# A nanobody against ribonuclease P protein component 4

The target is ribonuclease P protein component 4 from Candidatus Bathyarchaeota archaeon.

Target sequence: MGGKLFKEIATEIIRDLLNRAEKIIKEDKDLSLAKRYAKLALDISTKCRIKLSYVSPHIICKKCETIMIPGKTCTIRIRSKRFKHLVITCLVCGRKIRKPVIY

Starting nanobody, numbered sequentially along the chain: QVQLQESGGGLVAAGGSLRLSCAASGNIFGILNEGWYRQAPGKERELVASINEDGGTLYADSVKGRFTISRDNAKNTVYLAMASLKPEDTAVYYCAAIVDDDDDDDGYDGDSYMYWGQGTQVTVSS

In silico complex, binder last:
């Protein structure tokens, strides 16, 4: 399989999986199932060479594969020591994820 | 630094109940999250339940509906009420805190500090 259409289909699958994972977390449901959906989305993105940041606003902790939902599975803080950026702290495993603030 | 002191473990029959306590002391104002993790022999340490500074909770699927985490802010103590205990719940239970150290932030990815208690054994007999 290849070509542009295959990546478009994979992108929609990735988005659906991440939206499902988010819903599970926000509804205080099965954390293990949310992790499985996030892991599958990561696996598809790697196999199809799709960068998740281009197709979804969701962030996944690479250490524990938990989708980062503020107030549930992560905190977000703004830092500006060297440059303005977000620090996302996973509340499951403690991993920090840093994202530049892009206007 | 944060010090965590656990209590409440022991031996209990299946179907029974226990309440674990974790008292936090030291520089507690940086704590983002407190929780309980467990490790059974031959297995990896796993999250059981956690509570964040806003009162939001997370539970492992295997304990949902049976375990309840709560926090007494006046005592800086987190509790894990464990009900309907099963032999599969047998493990060493660790209290842990995730602490954000803003003063050492150089803008690179990494781990927050995790502080751990010494662990308390919970054994559930059939």

Every structure and every verdict here comes from computation, with no affinity measured in the laboratory.

## Contacts along the CDR loops

Trial 1 makes the change p.Thr57Pro in the binder's CDR2, and it is predicted to be harmful. Thr57 only grazes target Asp28, yet with proline the complex cannot be placed reliably. Proline restricts the backbone, so we may be seeing an effect on loop shape. The starting sequence remains our working design.

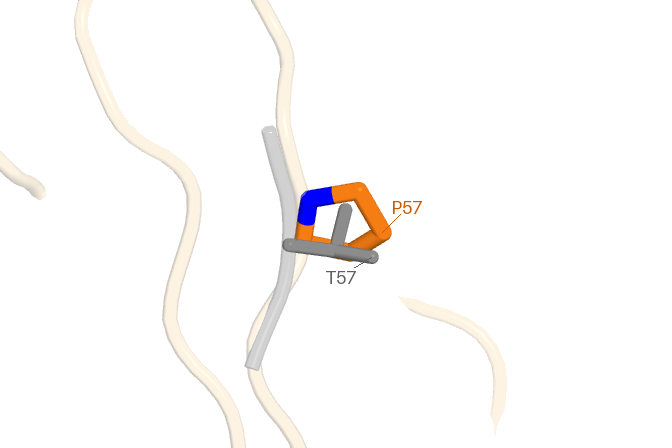
The change p.Thr57Pro, with the old side chain gray and the new one orange; target residues, blue in the close-ups, are too distant to appear here. Each close-up shows one of several predicted models, with close polar atoms joined by dashes; the text counts only contacts that most of the models share.

Trial 2 brings p.Asp100Gln+p.Gly110Glu, and computed binding goes down. In CDR3, Asp100 forms salt bridges with target Arg77 and Arg79, while Gly110 hydrogen-bonds, backbone to backbone, with target Lys96. The variant has no dependable pose. Losing the charge could matter, as could crowding the glycine's place, and we keep neither change.

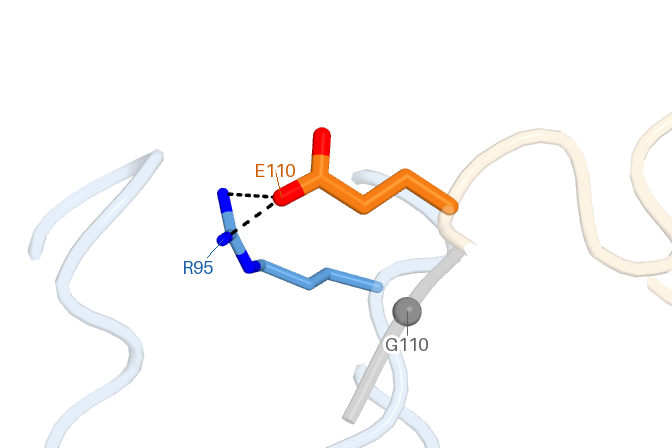
The change p.Gly110Glu beside target Arg95.

In trial 3, p.Leu58Gln+p.Gly110Arg, predicted affinity decreases. CDR2's Leu58 lies against target Lys72 and Thr73, and its polar replacement leaves us with an uncertain complex. Gly110 has now given way to both an acid and a base, which hints that size matters there, although each came with a second change. The working design stands.

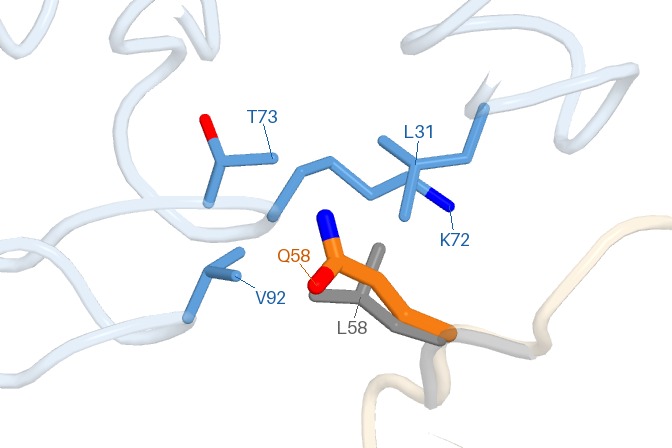
The change p.Leu58Gln, overlaid on the earlier pose, near target Leu31, Lys72, Thr73 and Val92.

Trial 4 tests p.Asn33Ser in CDR1, which is predicted to be helpful. Asn33 rests against target Leu91 and hydrogen-bonds to its backbone, whereas the shorter serine only brushes it. The contacts do not explain the gain, but this change stands alone, so the credit is its own. Ser33 enters the working design.

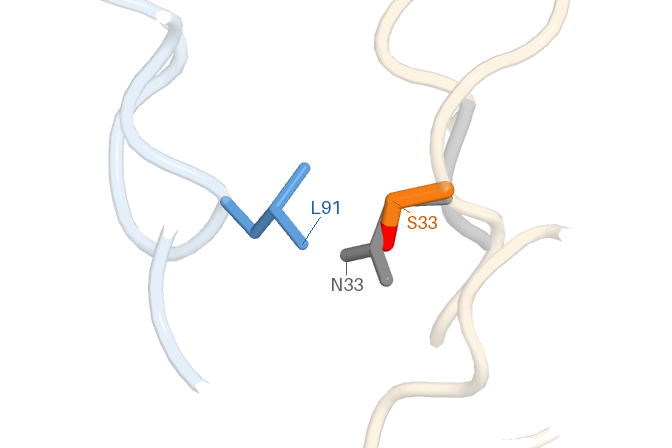
The change p.Asn33Ser next to target Leu91.

Trial 5, p.Leu58Gln+p.Asp106Asn, is expected to be a much weaker binder. Leu58 again sits against target Lys72 and Thr73 beforehand, while CDR3's Asp106 hardly reaches target Arg82. No reliable pose emerges afterward. Since the leucine has the more substantial contact, its loss is the likelier cause. We discard the pair.

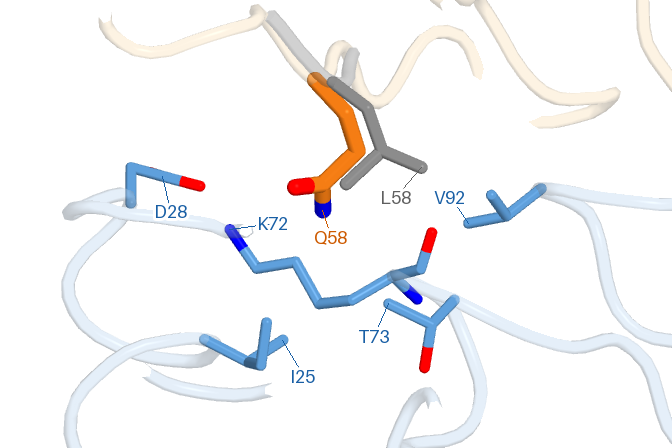
The change p.Leu58Gln, superposed on the earlier pose, with target Ile25, Lys72, Thr73 and Val92.

## CDR3 and the target's basic residues

With p.Glu53Tyr+p.Gly107Trp in trial 6, computed binding holds about level. In CDR2, Glu53 skims target Thr75, and tyrosine settles against it. In CDR3, Gly107 just reaches target Arg98, while tryptophan lies against target Arg82, Phe83 and His85. The backbone of binder Asp106 also gains a hydrogen bond to that Arg98. Added contact evidently need not improve a prediction, and the working design stays.

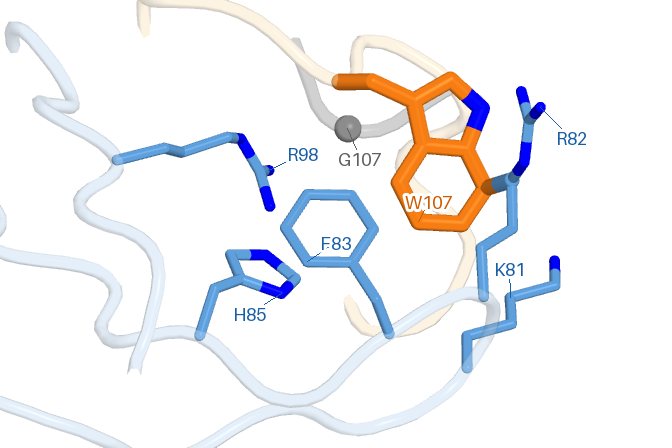
The change p.Gly107Trp among target Lys81, Arg82, Phe83, His85 and Arg98.

Trial 7, p.Asp101Gln+p.Tyr108Asp, is predicted to be harmless. Asp101 has glancing contact with target Arg79 and Lys96, and glutamine retains only the latter. Position 108 grazes target Arg98 either way. Elsewhere, binder Asp111 loses its salt bridge to target Arg95, and binder Ser112 its packing against target Lys96, at no apparent net cost. With nothing gained, we move on.

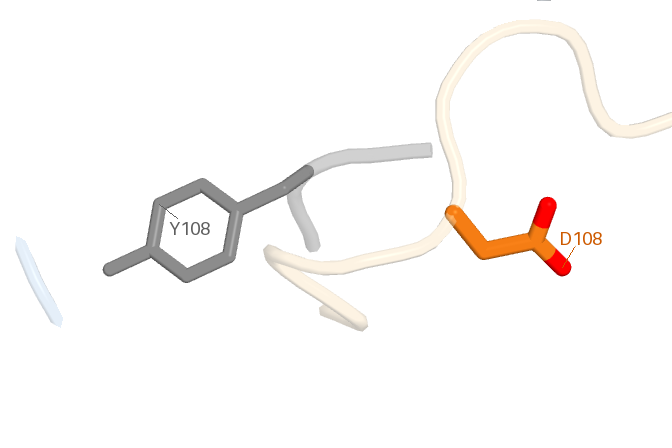
The change p.Tyr108Asp, with the old binder laid onto the new pose and no target residue near enough to draw.

Predicted affinity is essentially unchanged in trial 8, p.Asp104Ser+p.Tyr108Gln. Serine gives up Asp104's salt bridge with target Arg98 and finds no lasting partner. Meanwhile position 108 goes from a light touch to a hydrogen bond with that arginine, using its own backbone. The effects may cancel, or both may be small. Neither change is retained.

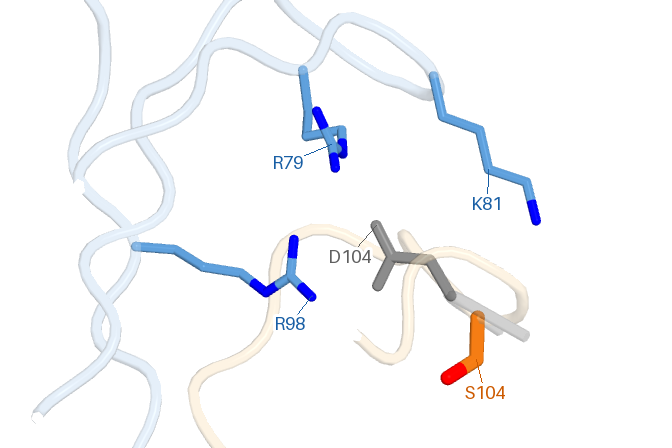
The change p.Asp104Ser near target Arg79, Lys81 and Arg98.

For trial 9, p.Leu58Ser+p.Asp106Leu, computed binding goes down sharply. We remove Leu58's packing against target Lys72 and Thr73, along with Asp106's faint contact with target Arg82, and the pose becomes uncertain. Each polar replacement of Leu58 has accompanied a decline, suggesting a need for nonpolar bulk, though none is tested alone. The working design keeps both original residues.

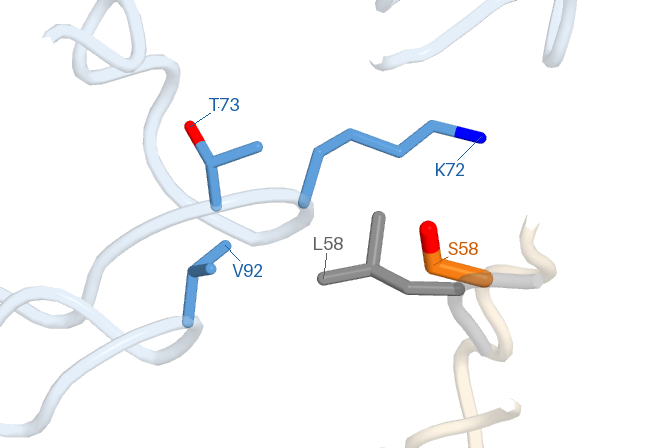
The change p.Leu58Ser, placed on the earlier pose, beside target Lys72, Thr73 and Val92.

Trial 10 is p.Asp109Glu, and it is predicted to be harmless. Neither acid keeps a steady hold on the target. Nearby, binder Asp105 gains a salt bridge to target Arg98 as binder Asp111 loses one to target Lys63. This acidic stretch seems able to trade partners with little consequence. We keep Asp109.

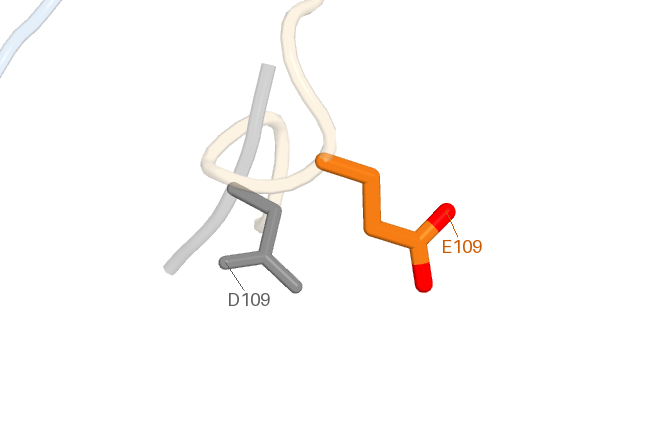
The change p.Asp109Glu, with no target residue within drawing distance.

## The CDR2 surface and the CDR3 strand pairing

Trial 11 combines p.Gly56Phe+p.Asp111Tyr, and predicted affinity increases greatly. Gly56 in CDR2 has no stable contact, but phenylalanine lies against Ile25 in a target helix and Lys29 and Lys72 in target loops. Lysine stems are hydrocarbon, so together with isoleucine they can make a good seat for a ring. In CDR3, Tyr111 replaces the aspartate's salt bridges to target Lys63 and Arg95 with packing against Arg95.

The surroundings adjust too. Binder Leu32 now packs against target Leu91, Ser33 hydrogen-bonds to that residue's backbone, and framework Leu47 meets target Leu31. Binder Leu58 leaves target Thr73, while framework Asp61 and Lys64 lose hydrogen bonds to the backbones of target Leu31 and Lys29, respectively. This trial cannot divide the credit between the rings, and both join the working design.

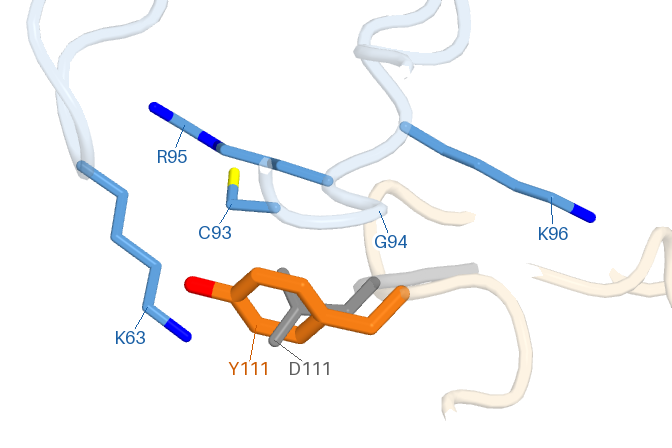
The change p.Asp111Tyr with target Lys63, Cys93, Gly94, Arg95 and Lys96.

Trial 12, p.Asn52Glu+p.Asp104Pro, is predicted to be very harmful. CDR2's Asn52 hydrogen-bonds to the backbone of target Gly71, and Asp104 now pairs with target Arg79. The variant cannot be positioned with confidence. Glutamate lacks asparagine's hydrogen-bond donor, while proline removes a charge and stiffens CDR3. Either could be responsible, and both are dropped.

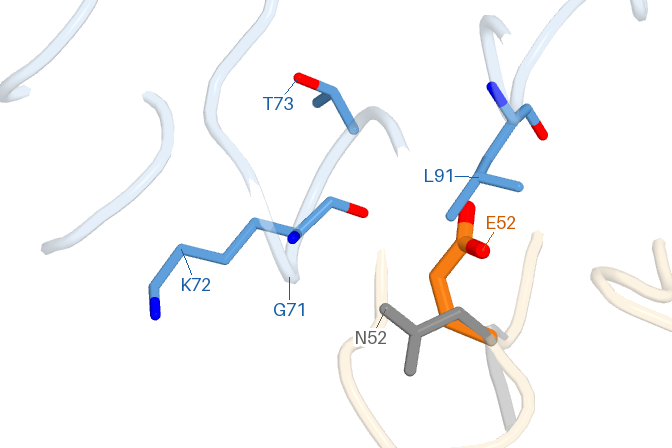
The change p.Asn52Glu, overlaid on the earlier pose, near target Gly71, Lys72, Thr73 and Leu91.

Trial 13, p.Asp101Asn+p.Ser112Ala, is expected to be a stronger binder. Where Asp101 only skims target Lys96, asparagine makes a hydrogen bond. Ala112 preserves serine's backbone pairing with target Gly94 and adds packing there, plausibly because a methyl group suits the close approach. Binder Asp61 loses a salt bridge to target Arg36. We carry both changes forward without knowing their separate shares.

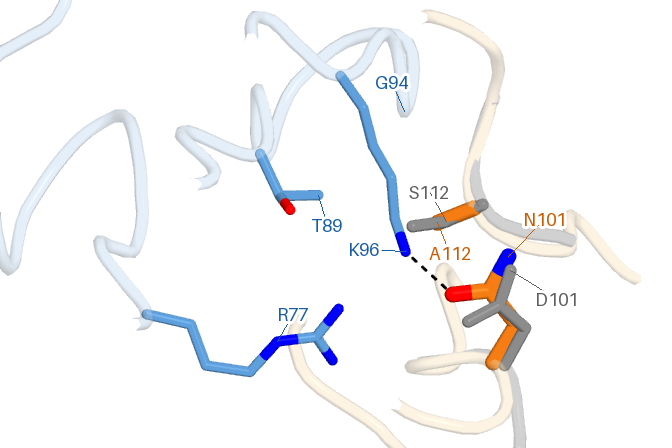
The changes p.Asp101Asn+p.Ser112Ala with target Arg77, Thr89, Gly94 and Lys96.

## Around binder positions 56, 57 and 114

In trial 14, p.Thr57Pro+p.Tyr108Pro, computed binding goes down steeply. The prolines lose only faint contacts, with target Lys29 and Arg98 respectively, but the effects spread. Binder Phe56 leaves target Ile25, Leu47 leaves target Leu31, and Ser33 loses its hydrogen bond to target Leu91. In exchange, binder Leu58 returns to target Thr73, and Asp61 bonds to the backbones of target Leu31 and Ser32. This resembles a slide toward the earlier arrangement, so we keep the working design.

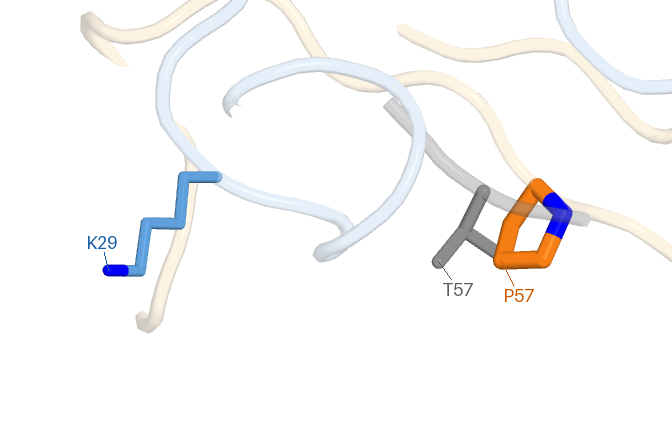
The change p.Thr57Pro beside target Lys29.

Predicted affinity decreases greatly in trial 15, p.Thr57Pro+p.Asn101Asp. The restored aspartate turns a hydrogen bond with target Lys96 into a salt bridge, but Pro57 again loses touch with target Lys29. The same Ser33, Leu47 and Phe56 contacts disappear, while binder Leu58 meets target Lys72 and Thr73. Proline at 57 is common to these declines and to trial 1, so a distorted CDR2 is a reasonable inference. The pair is set aside.

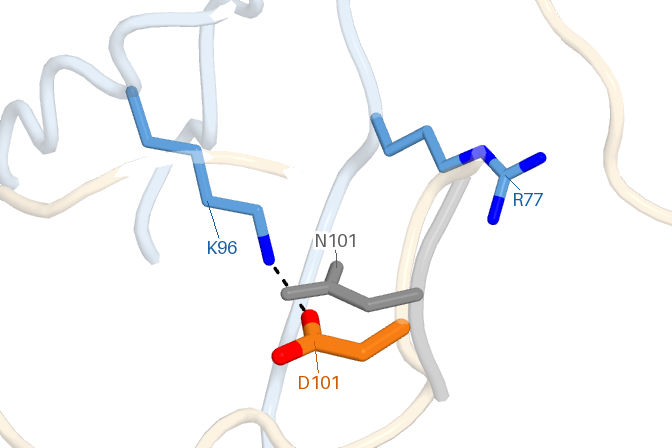
The change p.Asn101Asp near target Arg77 and Lys96.

Trial 16 changes CDR3 with p.Met114Ile and is expected to be a far weaker binder. Methionine lightly touches target Val92 and Cys93, and isoleucine lightly touches Cys93 and Gly94. That small difference hardly explains the result. Farther away, however, binder Ser33, Leu47 and Phe56 again lose their holds on target Leu91, Leu31 and Ile25, respectively. Met114 stays.

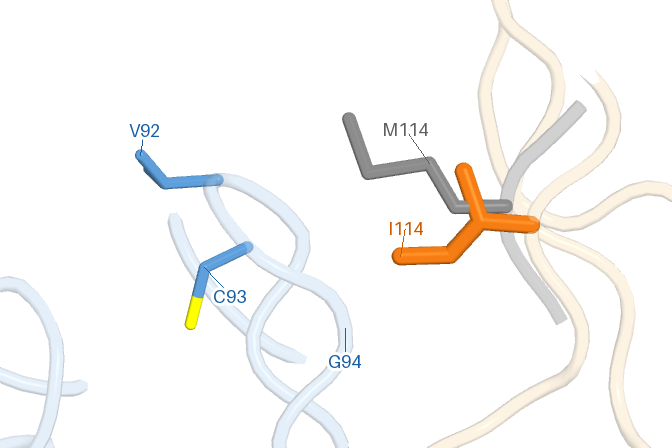
The change p.Met114Ile alongside target Val92, Cys93 and Gly94.

The change in trial 17, p.Phe56Ile, is predicted to be very harmful. Phenylalanine spans target Ile25, Lys29 and Lys72, whereas isoleucine reaches only Lys72. Binder Leu58 shifts from target Ile25 to Thr73, Leu47 shifts from target Leu31 to Val92, and Ser33's hydrogen bond to target Leu91 goes. Here position 56 is isolated, and hydrophobicity alone appears insufficient: the ring's breadth probably matters. We keep Phe56.

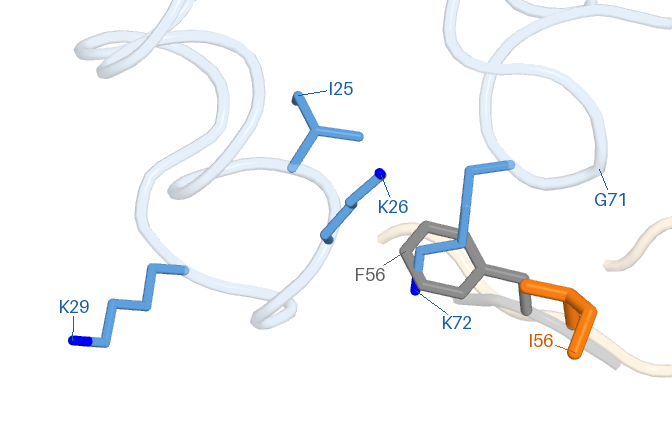
The change p.Phe56Ile with target Ile25, Lys26, Lys29, Gly71 and Lys72.

Trial 18, p.Tyr108Pro+p.Met114Ile, leaves computed binding about where it is. Pro108 grazes target Arg98 as tyrosine does, Ile114 keeps only methionine's light touch on target Cys93, and binder Asp61 regains its salt bridge to target Arg36. The contacts do not tell us why isoleucine is tolerated here after trial 16, so we cannot call methionine essential. Pro108's acceptance does add to the suspicion on Pro57 in trial 14. The working design is unchanged.

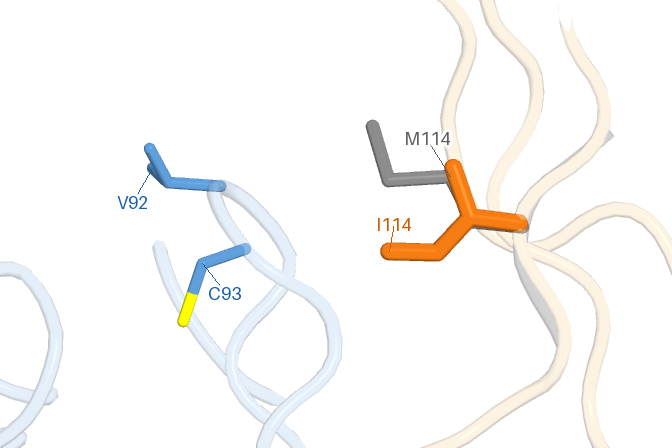
The change p.Met114Ile near target Val92 and Cys93.

With p.Asp54Gly+p.Phe56Pro in trial 19, predicted affinity decreases sharply. Asp54 has only marginal contact with target Gly71, while Phe56 covers target Ile25, Lys29 and Lys72. No trustworthy pose remains. Losing the ring is the likelier explanation, given trial 17, though glycine and proline may also reshape CDR2. Neither is adopted.

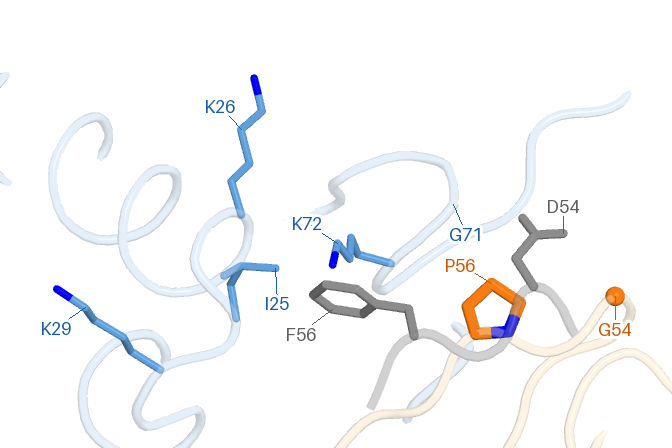
The changes p.Asp54Gly+p.Phe56Pro around target Ile25, Lys26, Lys29, Gly71 and Lys72.

## The interface as a whole

The best design is the one from trial 13, carrying p.Asn33Ser+p.Gly56Phe+p.Asp101Asn+p.Asp111Tyr+p.Ser112Ala. It is expected to be a much stronger binder than the start, with moderate confidence in its modelled interface.

Final sequence: QVQLQESGGGLVAAGGSLRLSCAASGNIFGILSEGWYRQAPGKERELVASINEDGFTLYADSVKGRFTISRDNAKNTVYLAMASLKPEDTAVYYCAAIVDNDDDDDGYDGYAYMYWGQGTQVTVSS

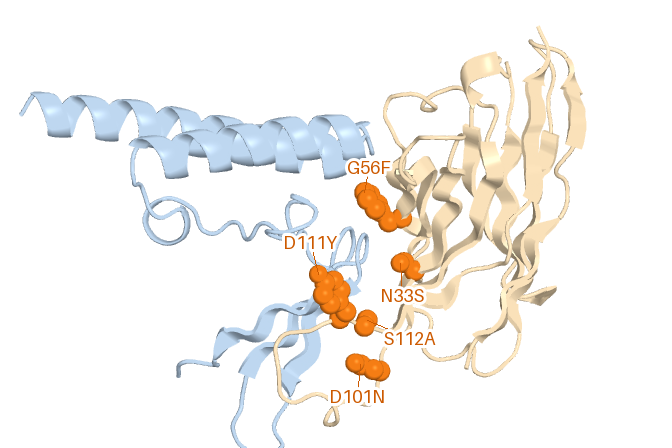
The whole final complex, with the target pale blue, the binder pale orange and the side chains that differ from the start as orange spheres.

So what does this target want? The predictions favor a broad aromatic ring at binder position 56, spanning target Ile25, Lys29 and Lys72, with nonpolar Leu58 and Leu47 extending the patch to target Leu31. They favor a small serine at binder position 33, which bonds to the backbone of target Leu91. Binder Leu32, Asn52 and Ile98 also surround that leucine, and Asn52 hydrogen-bonds to the backbones of target Gly71 and Lys72.

In CDR3, the favored design pairs the backbones of Gly110 and Ala112 with target Lys96 and Gly94, lays Tyr111 against target Arg95, and offers Asn101 to target Lys96. Binder Asp100 and Asp104 meet target Arg77 and Arg79. Support for these side chains comes from paired changes, and salt bridges at 104 and 111 can be given up, so the target's positive charge does not demand an acid everywhere. Positions 108 and 109 appear permissive.

The predictions discourage replacing Phe56 with isoleucine or proline, and putting proline at 57. With less certainty, they argue against polar residues at 58, large ones at 110 and glutamate at 52, and they give mixed answers on isoleucine at 114. Above all, they favor designs that keep the binder's contacts with target Ile25, Leu31 and Leu91 together.